# Fitting a helical minibinder to an Actinomycetota phosphatase-domain protein

The starting design is an 80-residue helical minibinder that rests its third helix, with some support from its second, against a tyrosine specific protein phosphatases domain-containing protein from Actinomycetota.

Target sequence: MSTWNTTGGIHEIPLPGVSGRLMLCGKHFVGPDVESTRALLTDATIVCLVQRHELEHRYDEYVQWLDNNADSYAIWLPIADLDAPSLQSGVDLCEMIEGGVRAGHGFIVHCAAGIGRSGTIAVAVLMLLGLSCDDAITHVRSHRPMAGPETGAQTDFLRAFEKYLSDR

Starting binder: MKREELREILKNFEEGEKFLKETRKRVKDKRLRRKHTLLGIIHRGIMKIKDEEERKKALEELIKEFMEFLKELEEWEKKQ

This is the structural model for those sequences.
Amino acid sequence: MSTWNTTGGIHEIPLPGVSGRLMLCGKHFVGPDVESTRALLTDATIVCLVQRHELEHRYDEYVQWLDNNADSYAIWLPIADLDAPSLQSGVDLCEMIEGGVRAGHGFIVHCAAGIGRSGTIAVAVLMLLGLSCDDAITHVRSHRPMAGPETGAQTDFLRAFEKYLSDR
Amino acid sequence: MKREELREILKNFEEGEKFLKETRKRVKDKRLRRKHTLLGIIHRGIMKIKDEEERKKALEELIKEFMEFLKELEEWEKKQ
């Protein structure tokens, strides 16, 4: 059995107008070997969206790596499953990703399955790059099946993010 | 720190990473930590630019922003 059946694989989300790159995956893809995962985009920054308890006991080495690298090679923004970040945390994260991809840097964003929480962040990043929310959702799903907002909280976050963009 | 000193540090990937790591130890303020993280991300992206003249131009802009960040950090430190 290949890793895609047990990990959900990893998929690139093409970013229009920038040279930086973005990939989405679940925790079972990145957790066993974060450096092999980072190497897919040469020296990618890992964006971890799961809570610590979602990783502990199975991926303790990855947790230690996150603790050691969260201020350099990782960004750790824990979000409860099925939930969304606060607007401010989401804006802070997505603007950091935007700045990085505009400068040619690569990011790998993951949650548990790489679908809801990660897909929501990917949609927000695409909106920062100029896509409408609906077009961004379509774009994410066409490159990672089922990825994107799964819940009202995630949809509400994107609506608030859309208003933030129009008001800034 | 002088702009020329920062330029010599940031034009080298390994030295830039070392400098970012050491500077991070000084950054306790939440807003300044976000700025520091973004500057590091931008530096790593700039160092991947293949065209030397494009990379140098982007690096000068980063140096300007980094100098302003260091000034803000010093101001914050004085208030402690």

Every structure and binding verdict here comes from computational prediction, not measurement.

On the binder's third helix, Arg34 forms a salt bridge with target Asp92, Thr37 and Leu38 lean on target Met96, and Ile41 lies against target His105 and Phe107. Farther along, Arg44 meets target Tyr73 and the Ser72 backbone, and Lys48 hydrogen-bonds to target His105. From the second helix, Glu17 hydrogen-bonds to target Tyr73 and Arg24 pairs with target Asp71.

## The central patch and the second helix

Candidate 1, I41H: predicted binding deteriorates versus the running best, here the starting design. Isoleucine offers a nonpolar surface to the rings of target His105 and Phe107, whereas the histidine variant cannot be placed reliably. A polar imidazole probably suits that spot less well, and Ile41 stays.

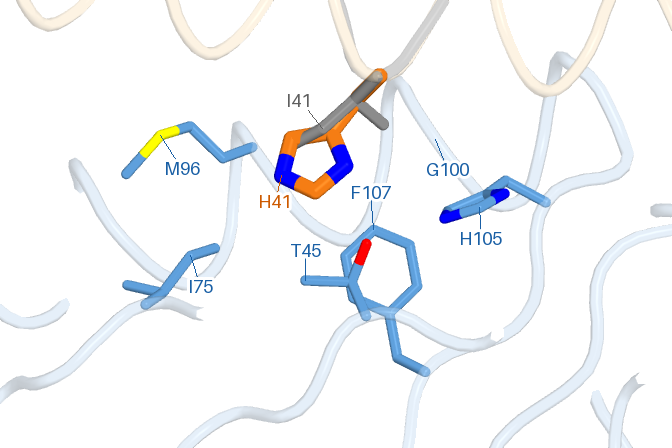
I41H overlaid on the earlier pose near target Met96, His105 and Phe107, with the old side chain gray, the new one orange and target residues blue. Here and below, any dashes link polar atoms that lie close in one sampled model; only those that persist from model to model count as bonds in the text.

In candidate 2, it seems that F13Y is favorable to predicted binding. Phe13 has no consistent partner on the target, but tyrosine's added hydroxyl hydrogen-bonds to target Asp43, plausibly anchoring the second helix. Binder Ile41 also gains contact with target Met96, and binder Lys48 with target Thr42. This becomes the running best.

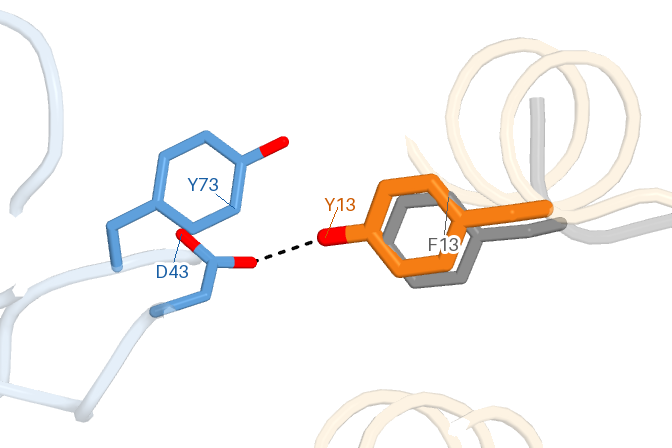
F13Y beside target Asp43 and Tyr73.

Modelled binding under I41R, candidate 3, is severely impaired. Isoleucine's packing against target Met96, His105 and Phe107 gives way to a complex with no dependable arrangement. The likely cost is forcing a long, charged side chain into a largely nonpolar patch, and the substitution is dropped.

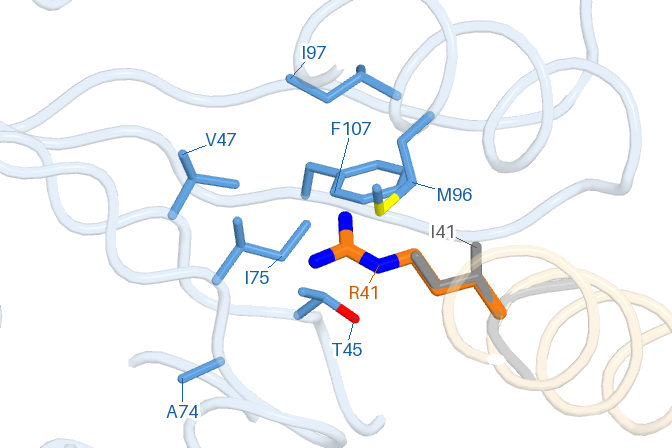
I41R overlaid on the earlier pose, with target residues including Ile75, Met96 and Phe107.

Candidate 4, G16A, is likely an improvement, going by the prediction. Neither glycine nor alanine keeps in touch with the target here, so contacts do not explain the gain. Alanine favors helical structure more than glycine does and may steady the second helix. Ala16 joins Tyr13 in the running best.

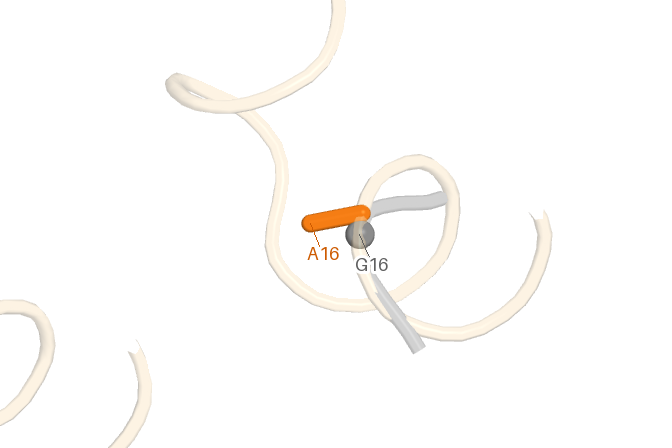
G16A, with no target residue near enough to be drawn.

Candidate 5, I41K with R44D: computed binding deteriorates sharply versus the running best. Before the change, Ile41 covers the central patch and Arg44 lies along target Tyr73 and His105; afterward, the binder's position is uncertain. A charge at position 41 is again suspect, but the shorter, oppositely charged side chain at 44 could also contribute. Neither is kept.

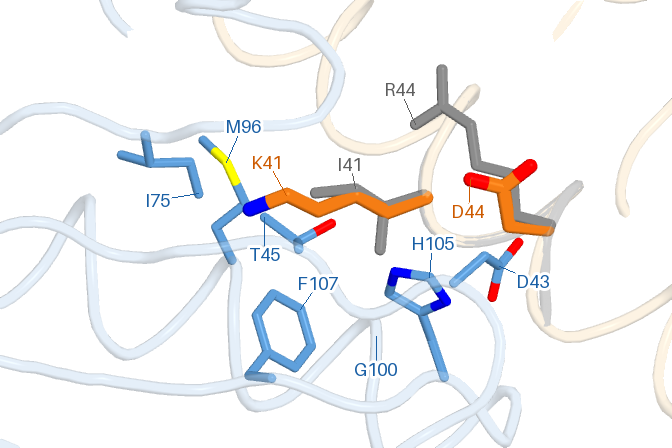
I41K and R44D overlaid on the earlier pose near target Asp43, Met96, His105 and Phe107.

## Along the third helix

It seems that I42Y, placed in the running best as candidate 6, is highly unfavorable to predicted binding. Ile42 sits against target Ala103, and the tyrosine variant finds no convincing fit. The target helix may pass too close to leave room for a long aromatic side chain. Isoleucine remains.

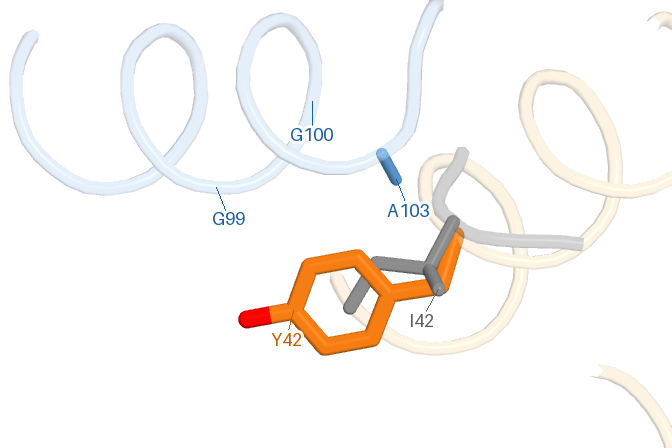
I42Y with target Gly99, Gly100 and Ala103.

Binding under R34N, candidate 7, is predicted to be greatly impaired. Arginine lies against target Asp92 and Met96 and pairs with the aspartate's charge, while asparagine manages only a hydrogen bond to Asp92. Binder Glu17 also loses its hydrogen bond to target Tyr73, and binder Ile41 and Lys48 lose their packing with target Met96 and Thr42, respectively. That suggests a shift in how the whole binder sits, and Arg34 stays.

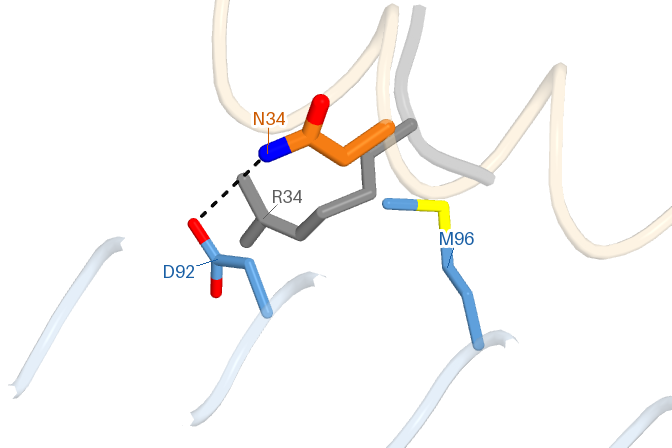
R34N beside target Asp92 and Met96.

Candidate 8, K48W, is likely a setback for modelled binding. Tryptophan still touches target Thr42 and adds packing and a hydrogen bond with target Asp43, but gives up lysine's bond to target His105. Binder Arg44 gains a salt bridge to target Asp43 and a hydrogen bond to target Thr45, while coming close to target Arg38. The lost bond and the neighboring positive charges may outweigh these additions, and Lys48 is retained.

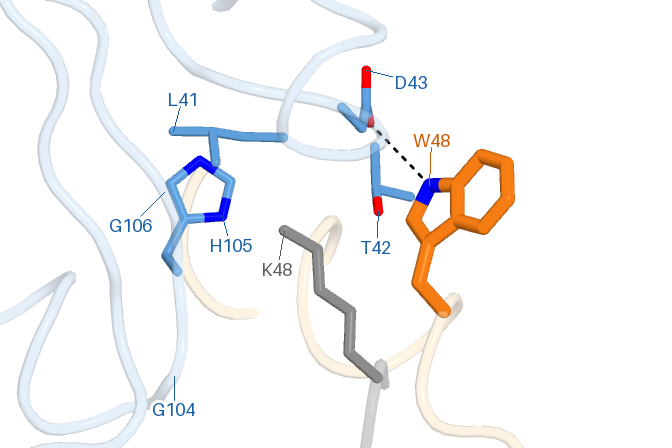
K48W among target residues including Thr42, Asp43 and His105.

Candidate 9, R34M: expected binding falls far below that of the running best. Methionine is long and flexible like arginine but cannot form the salt bridge to target Asp92, and no trustworthy complex emerges. Perhaps its slim side chain offers too little packing to compensate. It is not carried forward.

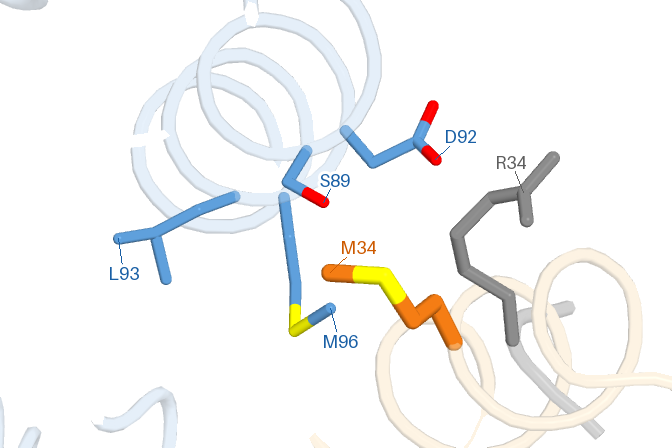
R34M with target Ser89, Asp92, Leu93 and Met96.

In candidate 10, T37F together with G45P appears very unfavorable to computed binding. Thr37 fits against target Asp71 and Met96, and Gly45 just grazes target Ala103, Gly104 and His105. With both replaced, the binder has no clear placement. Phenylalanine could crowd the interface and proline could distort the helix, but this pair cannot separate those effects. Both are discarded.

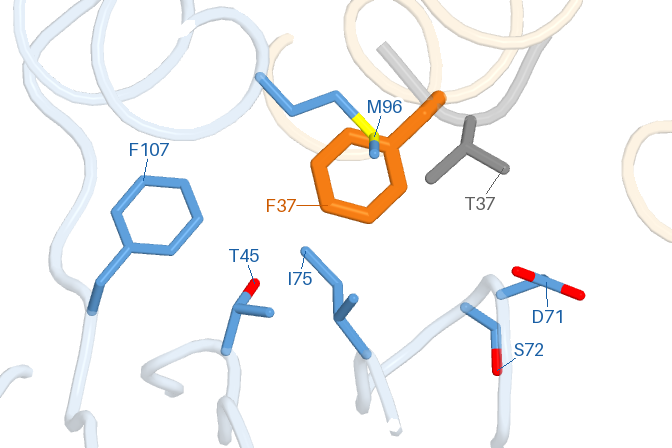
T37F among target residues including Asp71, Ile75 and Met96.

## Where the third helix meets the edges of the site

Predicted binding under R34V plus K48H, candidate 11, is impaired. Valine still contacts target Asp92 and Met96 but has no salt bridge, and histidine only brushes target Thr42 and Asp43, without the bond to His105. Binder Arg44 gains a hydrogen bond to target Thr45, while binder Thr37 loses its packing with target Asp71 and binder Ile41 with target Met96. Either substitution could be responsible, and neither is adopted.

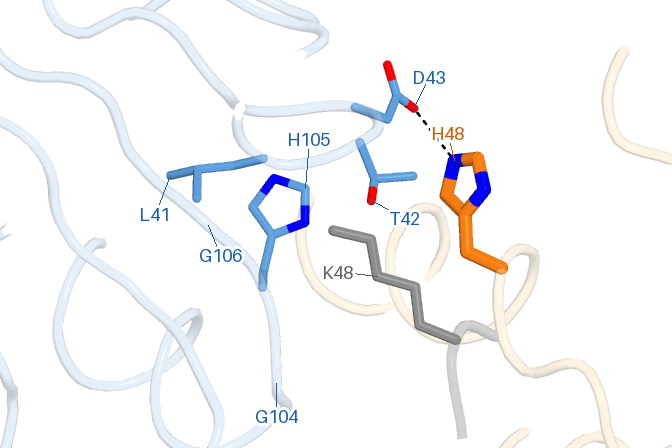
K48H near target Thr42, Asp43 and His105.

Candidate 12, R34F with W76F, is likely an improvement in modelled binding. Phe34 rests on target Asp92 and Met96 without a salt bridge, so that charge pair is apparently dispensable. Aromatic rings often pack well against methionine, which may help here. Binder position 76, on the fourth helix, has no lasting target contact before or after, but could matter through the binder's own fold. The credit cannot be divided, and both enter the running best.

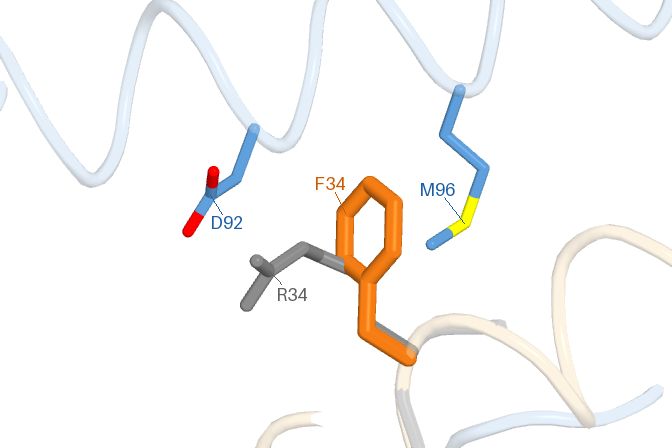
R34F beside target Asp92 and Met96.

Candidate 13, F34Y: predicted binding improves over the running best. The ring keeps its packing against target Asp92 and Met96, and tyrosine adds hydrogen bonding to the backbone of both. Since only a hydroxyl is added, those bonds are a reasonable explanation, much as at binder position 13. Tyr34 is carried forward.

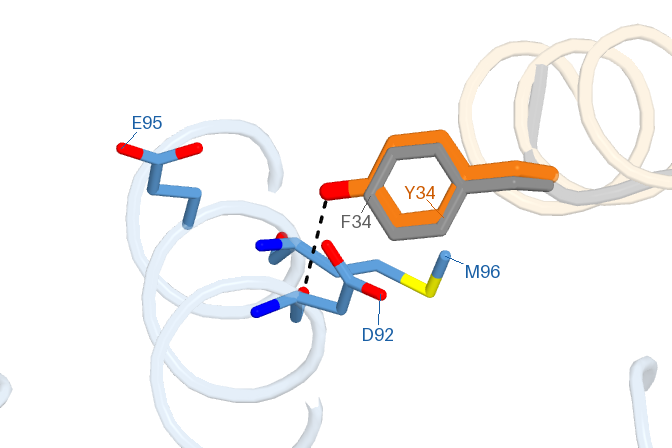
F34Y with target Asp92, Glu95 and Met96.

It seems that K48M, candidate 14, is strongly unfavorable to computed binding. In the running best, Lys48 lies against target Thr42 and hydrogen-bonds to target His105 and the backbone of Leu41 and Thr42. Methionine, lacking the ammonium group, holds no stable contact. Binder Thr37 gains target Ile75, but binder Tyr13 and Tyr34 lose their bonds to target Asp43 and Asp92, respectively, and binder Glu17 stops packing against target Tyr73. Lysine may therefore help position the whole binder, and it stays.

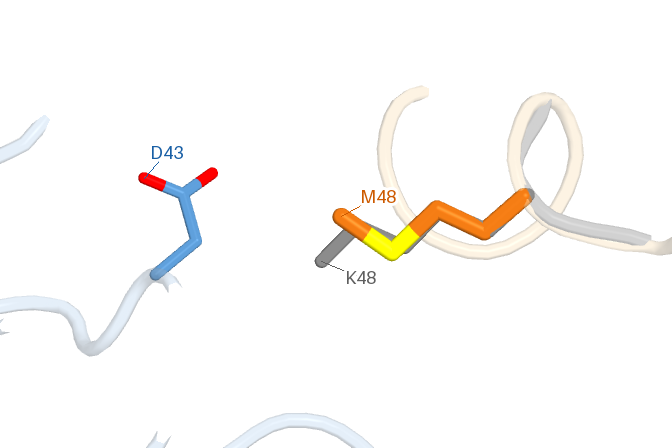
K48M near target Asp43, with the earlier binder overlaid on the new pose.

Binding under G45P alone, candidate 15, is expected to be badly impaired. Glycine skims target Ala103, Gly104 and His105, while the proline variant settles into no reliable position. Proline adds bulk and cannot donate a helical backbone hydrogen bond, either of which could explain the loss. It is dropped. G45P would also suffice to account for candidate 10, leaving the effect of T37F unknown.

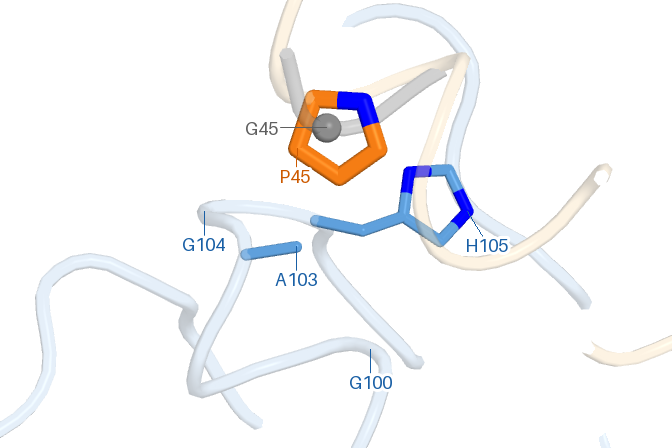
G45P overlaid on the earlier pose near target Gly100, Ala103, Gly104 and His105.

## The interface as a whole

The overall best is candidate 13, carrying F13Y, G16A, R34Y and W76F relative to the start. Its predicted binding is far better than the starting design's, and its interface is modelled with confidence.

Final binder: MKREELREILKNYEEAEKFLKETRKRVKDKRLRYKHTLLGIIHRGIMKIKDEEERKKALEELIKEFMEFLKELEEFEKKQ

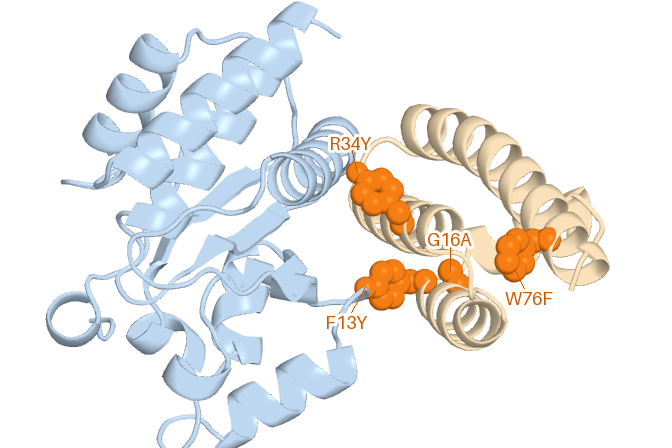
The final complex, with the target pale blue, the binder pale orange and side chains that differ from the start as orange spheres.

The predictions favor an unbroken third helix with an aliphatic center: binder Leu38 on target Met96, Ile41 on target Met96, His105 and Phe107, and Ile42 on target Ala103. At one edge they favor Tyr34, which combines ring packing with hydrogen bonds to the target backbone. At the other they favor Lys48, whose long side chain carries a hydrogen-bond donor to the target loops around Thr42 and His105.

On the second helix, the preferred residues are Tyr13, reaching target Asp43, and the helix-friendly Ala16. Binder Glu17 and Arg44 meet target Tyr73, while binder Arg24, Arg33 and Thr37 engage target Asp71, though none of these is tested alone.

The predictions argue against polar or positively charged residues at binder position 41, a bulky tyrosine at 42, proline at 45, asparagine or methionine at 34, and trading Lys48 for tryptophan or methionine. What they favor is keeping the nonpolar center intact and adding hydrogen bonds around it without giving up packing.